# Design review: a minibinder for an AsnC/Lrp ligand-binding domain

The target was a bacterial protein containing the ligand-binding domain of an AsnC/Lrp transcription regulator, and the sequence used may be just one domain of it. The site was a patch of β-strands and an adjoining loop.

Target sequence: MKAYVLIHVRPGSVPEVVRNLRRVGGILEANMTFGPYDVVAVVETTDVNRLGPLVAGEIQPIPGVLDTLTCLVVDPI

Starting minibinder, 85 residues: SNTYILNFPVRAYDEELGAEVIAVILIYVNKEDVGEDYELLRRLAREILRLIEREKGKARNVEELEEIAYRIAEKVLRERGIRIS

Modelled complex:
Amino acid sequence: MKAYVLIHVRPGSVPEVVRNLRRVGGILEANMTFGPYDVVAVVETTDVNRLGPLVAGEIQPIPGVLDTLTCLVVDPI
Amino acid sequence: SNTYILNFPVRAYDEELGAEVIAVILIYVNKEDVGEDYELLRRLAREILRLIEREKGKARNVEELEEIAYRIAEKVLRERGIRIS
């Protein structure tokens, strides 16, 4: 399954946050963006129960991360 | 990568799913047309999001919402000579 983690980042910290995100297992992509959030991470996992721990344990503690929003991709029918 | 990414997380009701969702709409913009004018991109993203939020009620599902969002983004960006990739 796939999720978007939308990340609000302290001004000036985007390059460091993106670099650190790209080292996290389960993150397919992490890119600076323009809009309400500063970074979008694409997460892929076979186990939805690992998503919360990944966000709380590996994304949110990254220096410069102010807030996150996790959006699960709804399977198309 | 030859693009900048604009993000538009839009809360909407999807009639086919029978539920509220957050549609995560990503618009890829040609870097050549913008250069490093990040403040312009920030202003345009705010304008585009405002217009999407105003128009989203016309969409019955995520697919229609994405079509509306793409049309709005293209119109706003094209007025500035900026291409969507």
């Amino acid at each position: 399954m796939k999720a978007y983690v939308l990340i609000h980042v302290r001004p000036g910290s985007v390059p460091e946050v993106v670099r650190n995100l790209r080292r996290v297992g389960g993150i397919l992509e992490a890119n600076m963006t323009f809009g309400p959030y500063d970074v979008v991470a694409v997460v892929e996992t076979t186990d939805v129960n690992r998503l919360g721990p990944l966000v709380a344990g590996e994304i949110q503690p990254i220096p410069g991360v102010l807030d996150t929003l996790t959006c699960l991709v709804v399977d198309p029918i | 990568s030859n693009t900048y990414i604009l993000n538009f997380p839009v809360r909407a009701y999807d009639e086919e799913l029978g539920a509220e969702v957050i549609a995560v709409i990503l618009i890829y913009v040609n870097k050549e047309d913008v250069g490093e004018d990040y403040e312009l991109l920030r202003r345009l993203a705010r304008e585009i999001l405002r217009l999407i939020e105003r128009e989203k009620g016309k969409a019955r599902n995520v697919e229609e919402l994405e079509e509306i969002a793409y049309r709005i983004a293209e119109k706003v960006l094209r007025e500035r000579g900026i291409r969507i990739s």

All structures and binding outcomes here were computed, not measured.

At the start, the binder's first strand lay along the target loop running from T33 to Y37, and its first helix also touched that loop. Its second strand met target Y4 and C71. Every mutation below was made in the binder, on the best design so far, called the current lead.

## Step 1: positions 17, 41 and 42

L to Y at position 17, L to F at position 41 and R to Y at position 42 made the modelled interaction much weaker. Binder L17, in a loop, had touched target V74, while L41 and R42 in the first helix had rested against target F34. The variant had no reliable docking position. Two new rings beside F34 may have crowded it, though no single mutation could be blamed.

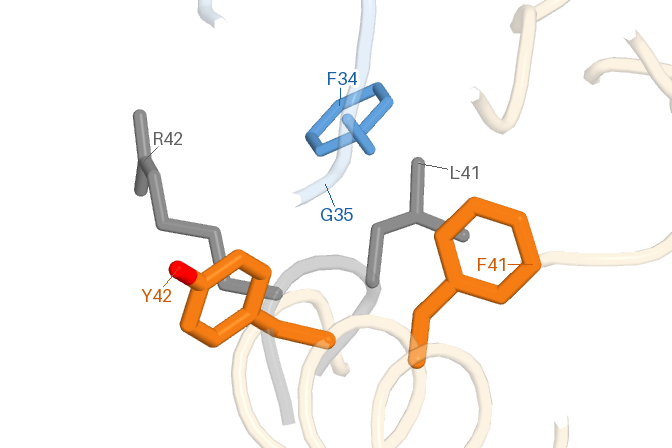
R to Y at position 42 and L to F at position 41 appear beside target F34 and G35, with old side chains gray, new ones orange and target residues blue. Here and below, any dashes link polar atoms that lie close in one sampled model; the discussion ignores those that don't recur across predictions.

## Step 2: position 49

With L to I at position 49, the design scored far below the current lead. This first-helix leucine had contacted target P36, and without it the binder could not be placed confidently. Isoleucine is just as hydrophobic but branches closer to the backbone, a small difference that did not readily explain so large a loss.

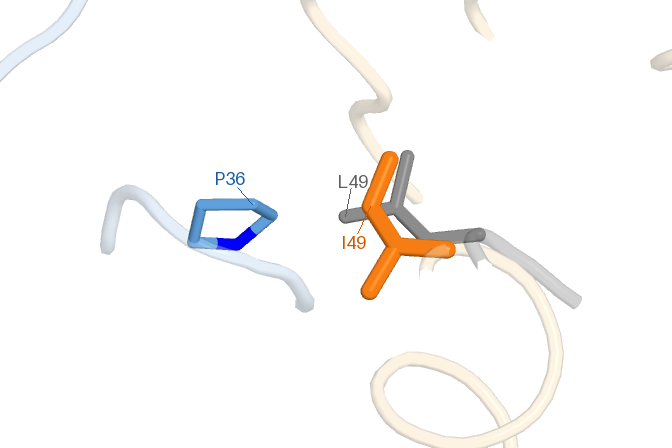
L to I at position 49 is shown with target P36.

## Step 3: position 38

Y to H at position 38 strengthened the modelled interaction, and the variant became the current lead. Both rings lay against target F34 from the first helix, and binder N7 gained a contact with target G35. The smaller histidine may have let the target loop settle closer in this background.

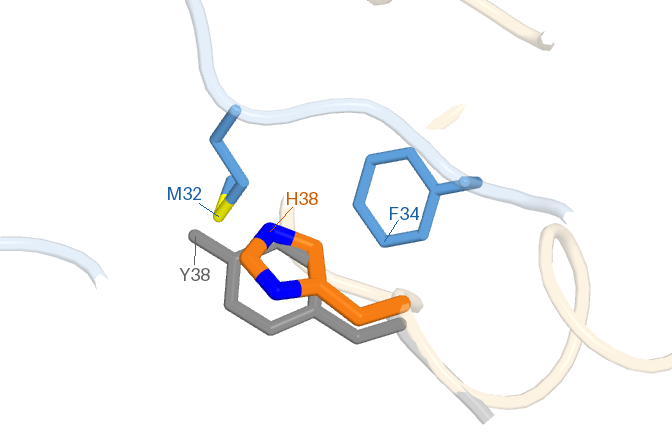
Y to H at position 38 is shown near target M32 and F34.

## Step 4: positions 6 and 49

L to E at position 6 and L to H at position 49 left the design scoring far below the current lead, with no dependable pose. The leucines had covered target F34 and P36, respectively. Both partners are nonpolar, so burying a charged or polar group against them was plausibly costly.

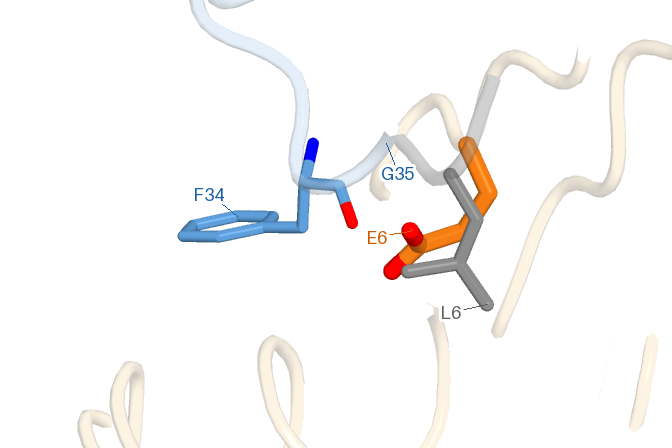
L to E at position 6 is shown beside target F34 and G35.

## Step 5: positions 6 and 49

The modelled interaction became much weaker with L to F at position 6 and L to W at position 49. The new rings still reached target F34 and P36, and binder A45 now touched F34 as well. No lost contact accounted for the decline, although the bulkier side chains may have fitted less comfortably.

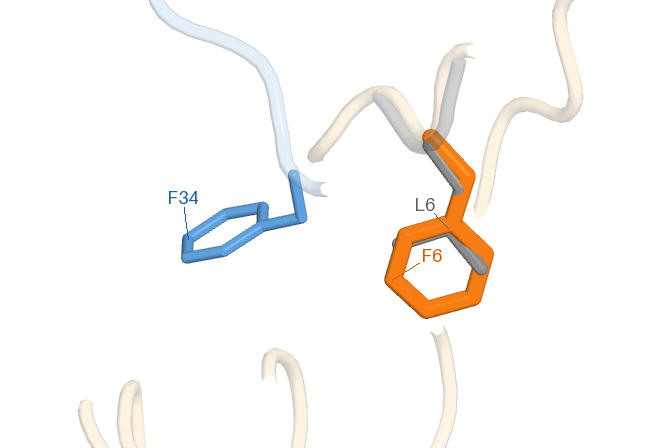
L to F at position 6 is shown against target F34.

## Step 6: positions 4, 24 and 49

Y to F at position 4, V to I at position 24 and L to I at position 49 scored far below the current lead, and the binder's placement became uncertain. Binder Y4 had met target F34, while V24 in the second strand had sat among target Y4, L6 and C71. Since the mutation at 49 had been damaging alone in step 2, little could be inferred about the other two.

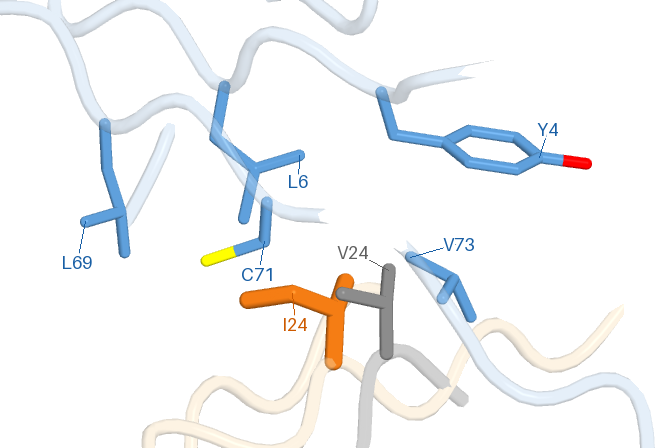
V to I at position 24 is shown among target Y4, L6, L69, C71 and V73.

## Step 7: positions 6, 7 and 9

L to E at position 6, N to Y at position 7 and P to Y at position 9 weakened the modelled interaction. Binder N7 had hydrogen-bonded to target T33 and the backbone of F34 and Y37, and P9 had nestled against target L6, P36 and Y37.

The variant docked differently. Its Y7 lay on target G52, P53 and A56, its Y9 touched V48 and N49 and hydrogen-bonded to the backbone of N49 and G52, and its E6 found no lasting partner. The rewritten strand apparently no longer matched the original loop.

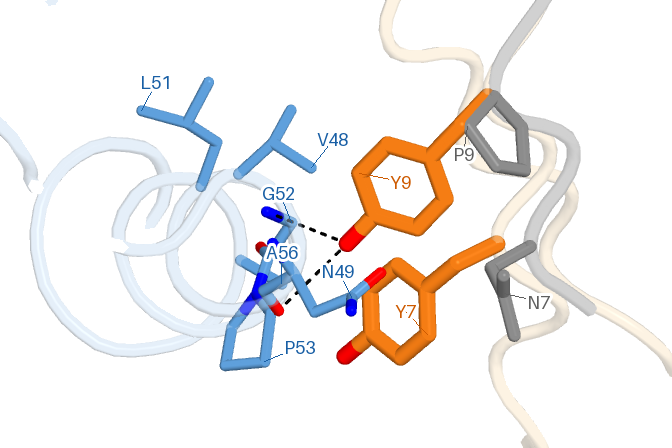
N to Y at position 7 and P to Y at position 9 are shown near target V48, N49, G52, P53 and A56, with the old binder laid onto the new pose.

## Step 8: positions 5, 9 and 41

I to R at position 5, P to M at position 9 and L to S at position 41 gave a much weaker modelled interaction and no trustworthy pose. Binder I5 had lain on target N31 and T33, sharing a backbone hydrogen bond with F34. Together the mutations put a charge there, removed the rigid proline and took hydrophobic cover from F34, any of which could have mattered.

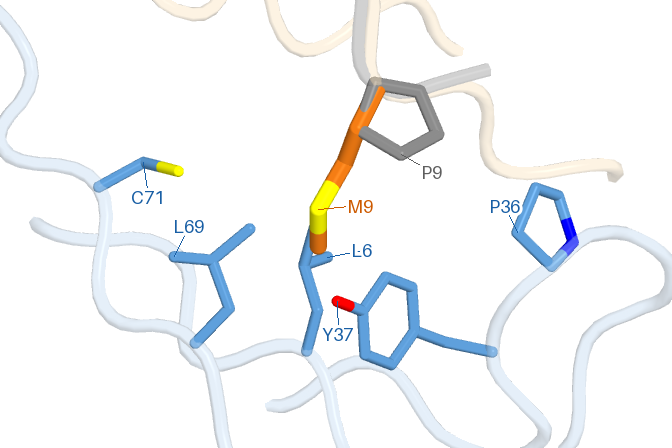
P to M at position 9 is shown near target L6, P36, Y37, L69 and C71, with the variant laid onto the earlier design's pose.

## Step 9: positions 7 and 9

A variant with N to I at position 7 and P to V at position 9 scored far below the current lead. Isoleucine kept the backbone pairing with target F34 but could not replace the hydrogen bonds of asparagine's amide, probably leaving polar groups in the loop unsatisfied. Valine touched target P36 and Y37 but not L6. Binder I22 also lost target L69 and C71, and binder L49 lost P36.

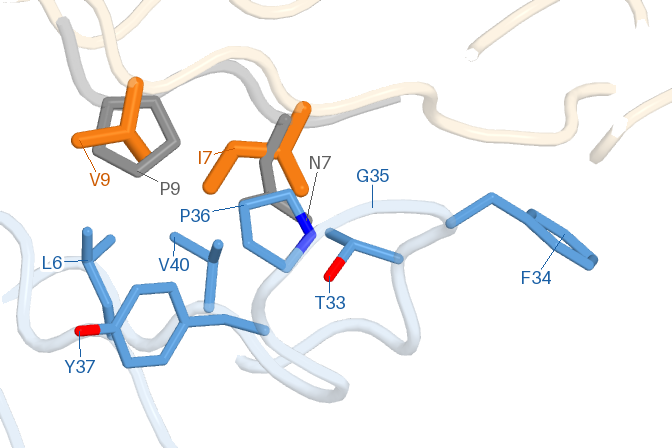
N to I at position 7 and P to V at position 9 are shown with target L6, T33 to Y37, and V40.

## Step 10: positions 5 and 7

I to P at position 5 and N to V at position 7 greatly weakened the modelled interaction, leaving no confident placement. Both original residues had made backbone hydrogen bonds with target F34. Proline lacks a backbone NH and disrupts strands, and valine has no side-chain amide, so the pair probably undermined the hydrogen bonding along the loop.

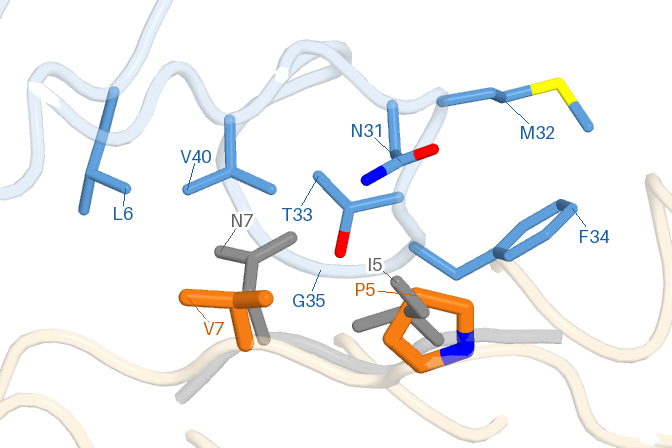
N to V at position 7 and I to P at position 5 are shown with target L6, N31 to G35, and V40.

## Step 11: positions 22, 42 and 49

I to M at position 22, R to W at position 42 and L to F at position 49 put the design far below the current lead. In the second strand, I22 had contacted target L69 and C71, whereas methionine only grazed L69. Binder W42 covered target F34 and G35, and F49 stayed on P36, but N7 lost target V40. The extra aromatic surface did not appear to make up for looser packing elsewhere.

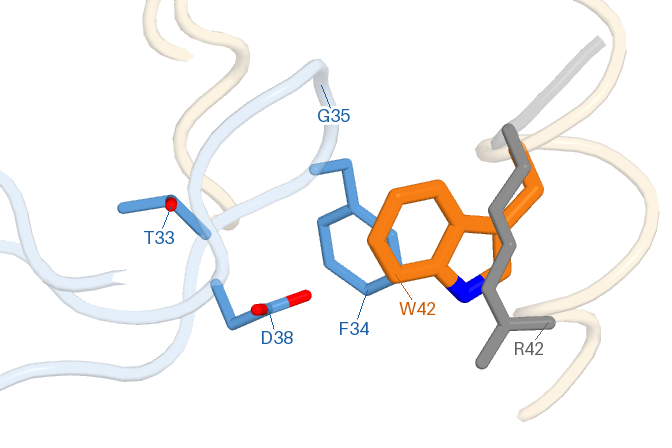
R to W at position 42 is shown near target T33, F34, G35 and D38.

## Step 12: positions 12 and 38

A to F at position 12 with H to Y at position 38 scored below the current lead. Position 12, in the first strand, made no sustained target contact in either form. The restored tyrosine still met target F34, but binder R42 lost F34 and N7 lost target V40. The decline was consistent with undoing step 3, although the phenylalanine's share was unknown.

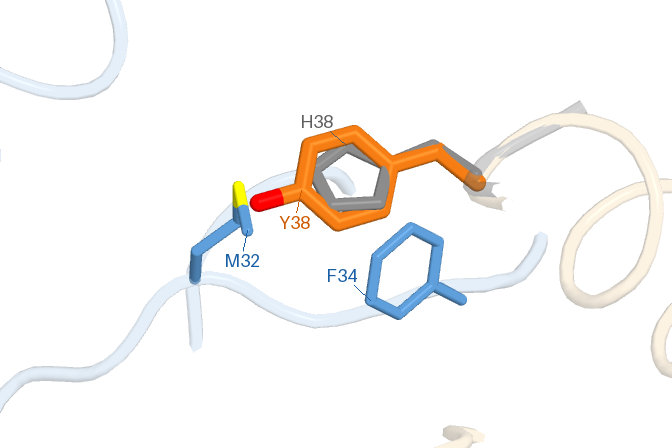
H to Y at position 38 is shown near target M32 and F34.

## Step 13: positions 4, 41 and 45

The modelled interaction was much weaker after Y to H at position 4, L to R at position 41 and A to I at position 45. All three new residues touched target F34, with I45 pressing on F34 and G35 where alanine had only brushed them. Binder H38 and R42 lost F34, however, and target V40 now met binder L26 instead of N7. The added bulk may have displaced neighbours around the target's ring.

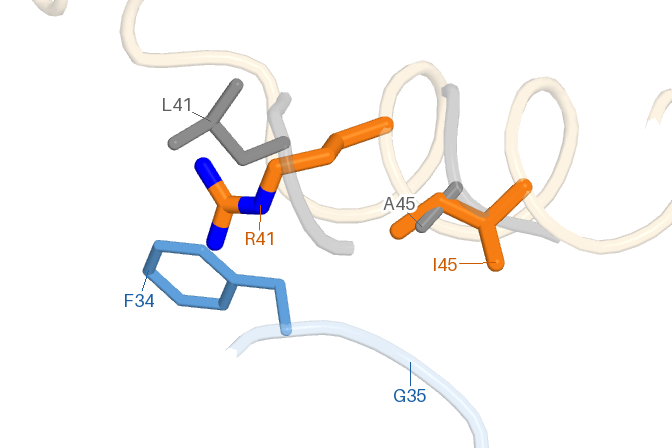
A to I at position 45 and L to R at position 41 are shown beside target F34 and G35.

## Step 14: positions 4 and 41

Y to H at position 4 and L to D at position 41 scored far below the current lead and yielded no convincing pose. Both original side chains had helped enclose target F34. A smaller, polar ring and a short, charged aspartate probably made poor surroundings for that phenyl group.

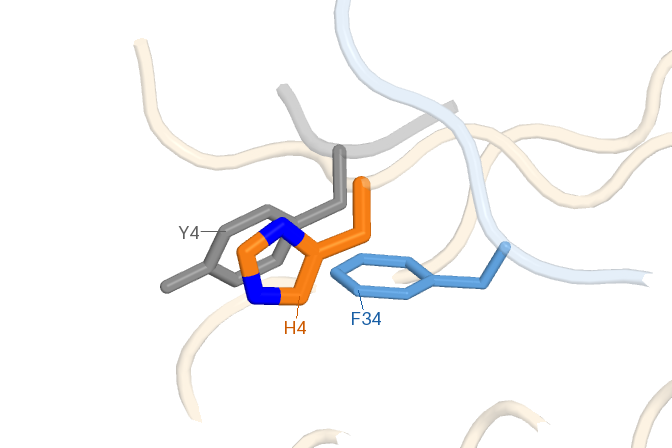
Y to H at position 4 is shown with target F34.

## Step 15: positions 17, 41 and 70

L to E at position 17, L to V at position 41 and Y to R at position 70 made the modelled interaction much weaker. Glutamate gave up leucine's light touch on target V74 to P76, and position 70, in the second helix, had no regular target contact either way. Valine still reached target F34, but binder N7 lost target T33 and V40, and I22 lost C71. Although binder I5 gained V40, the interface seemed to loosen overall.

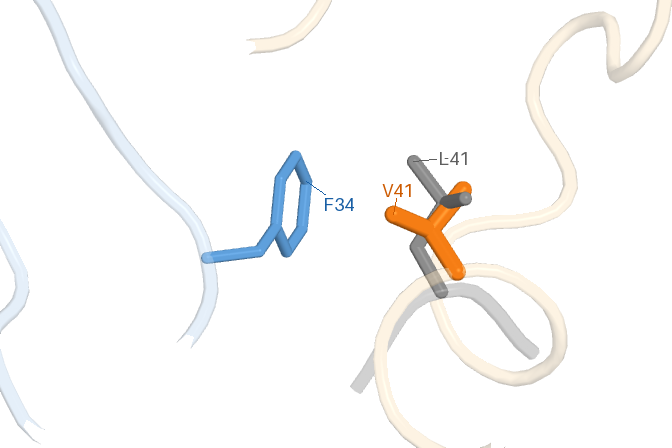
L to V at position 41 is shown against target F34.

## Step 16: positions 22, 38 and 49

With I to Q at position 22, H to Y at position 38 and L to I at position 49, the modelled interaction grew stronger, and all three were carried into the current lead. Glutamine kept the contacts with target L69 and C71, and its backbone formed a new hydrogen bond with that of target L72. Binder Y38 and I49 stayed on target F34 and P36, while N7 traded target V40 for L6.

The added strand pairing was a plausible source of the gain, but no mutation was isolated. Y38 and I49 had each fared worse earlier, which suggested that their effects depended on the surrounding sequence.

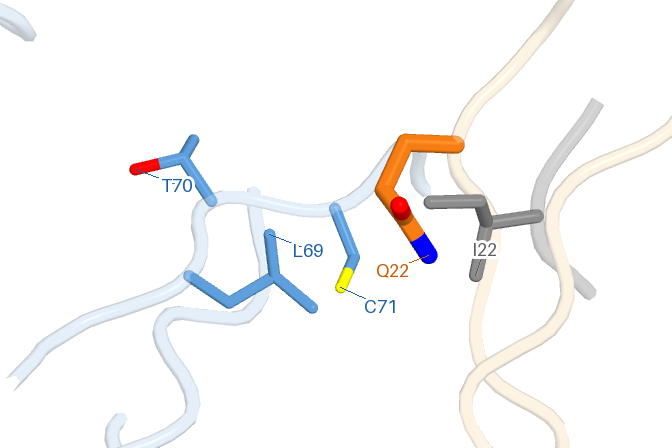
I to Q at position 22 is shown beside target L69, T70 and C71.

## Step 17: positions 22, 42 and 63

Q to I at position 22, R to N at position 42 and E to R at position 63 scored far below the current lead. Isoleucine kept target L69 and C71, but the backbone bond to L72 disappeared. The shorter N42 only skimmed target F34 and G35, and position 63, in the second helix, stayed off the target. Binder N7 lost target L6 and G35, and I49 lost P36. This fitted a role for Q22 without separating it from that of R42.

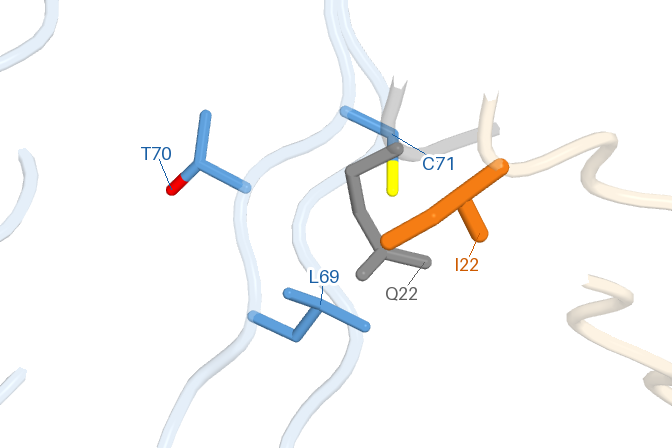
Q to I at position 22 is shown beside target L69, T70 and C71.

## Step 18: positions 9 and 66

P to A at position 9 and E to Y at position 66 left the modelled interaction much weaker. Alanine scarcely reached target P36 and Y37 and missed L6, while position 66 lost a faint contact with target V74. The binder shifted, with I5 leaving target N31 and N7 leaving L6 and T33. Proline's ring may have both filled this hollow and held the strand in place.

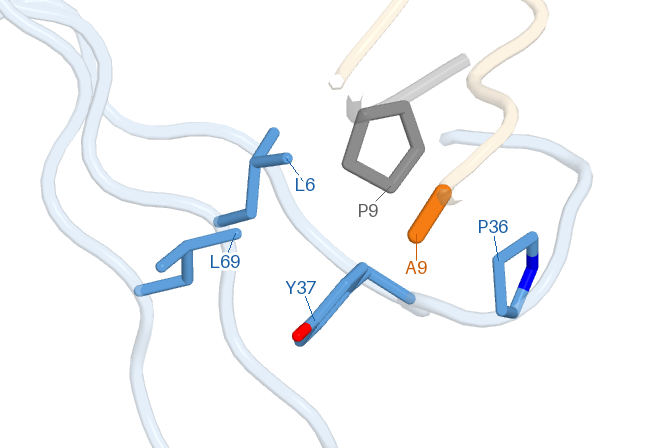
P to A at position 9 is shown with target L6, P36, Y37 and L69.

## Step 19: positions 12 and 65

A to F at position 12 and L to I at position 65 scored above the current lead, and both were kept. Neither position, in the first strand and second helix respectively, held a steady target contact before or after, so the contacts did not explain the gain. An effect on the binder's own packing was possible, but F12 had also been part of the weaker variant in step 12.

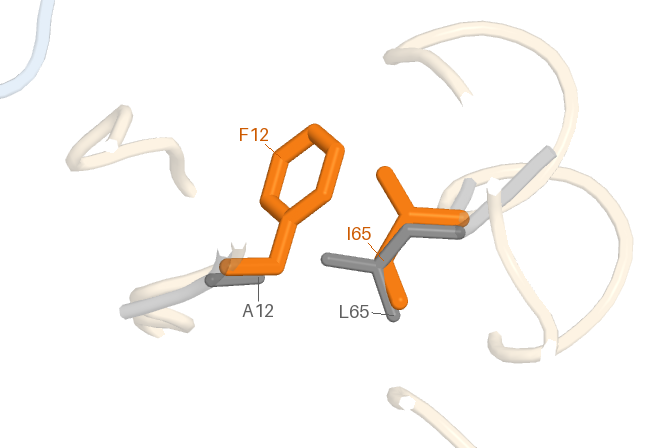
A to F at position 12 and L to I at position 65 are shown, with no target residue close enough to be drawn.

## The final design

The step 19 design was the best overall. It scored far above the start and had a confidently predicted interface. It differed from the start by A to F at position 12, I to Q at position 22, L to I at position 49 and L to I at position 65.

Final sequence: SNTYILNFPVRFYDEELGAEVQAVILIYVNKEDVGEDYELLRRLAREIIRLIEREKGKARNVEEIEEIAYRIAEKVLRERGIRIS

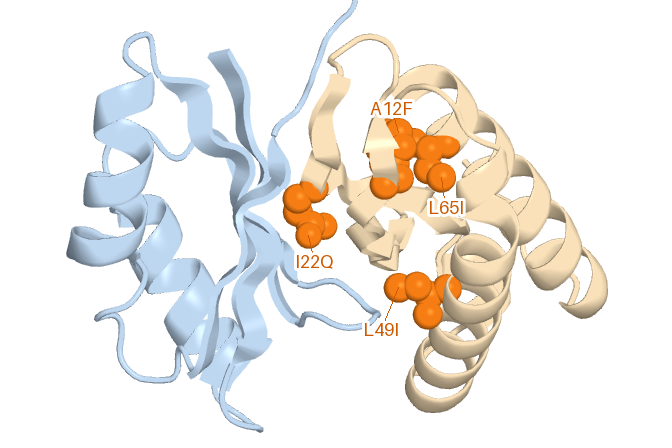
The final complex is shown with the target pale blue, the binder pale orange and the side chains that differ from the start as orange spheres.

## What this target wants from a binder

The predictions favored a snug, largely hydrophobic enclosure for target F34, built from binder Y4, L6, L41, R42 and a ring, tyrosine or histidine, at 38. Along the same loop, they favored I5 for backbone pairing, the small amide of N7 for hydrogen bonds, and compact, rigid P9 against target L6, P36 and Y37. Position 49 suited an aliphatic side chain on target P36, with the choice of leucine or isoleucine depending on context.

On the second strand, the best designs had Q22 pairing with the backbone of target L72, V24 against target Y4, L6 and C71, and L26 against target Y4.

The predictions argued against replacing N7 or P9, placing proline at 5, and putting new charges, shorter side chains or extra bulk around target F34. Most of these mutations came in combination, so the advice was firmer for each patch than for any single residue.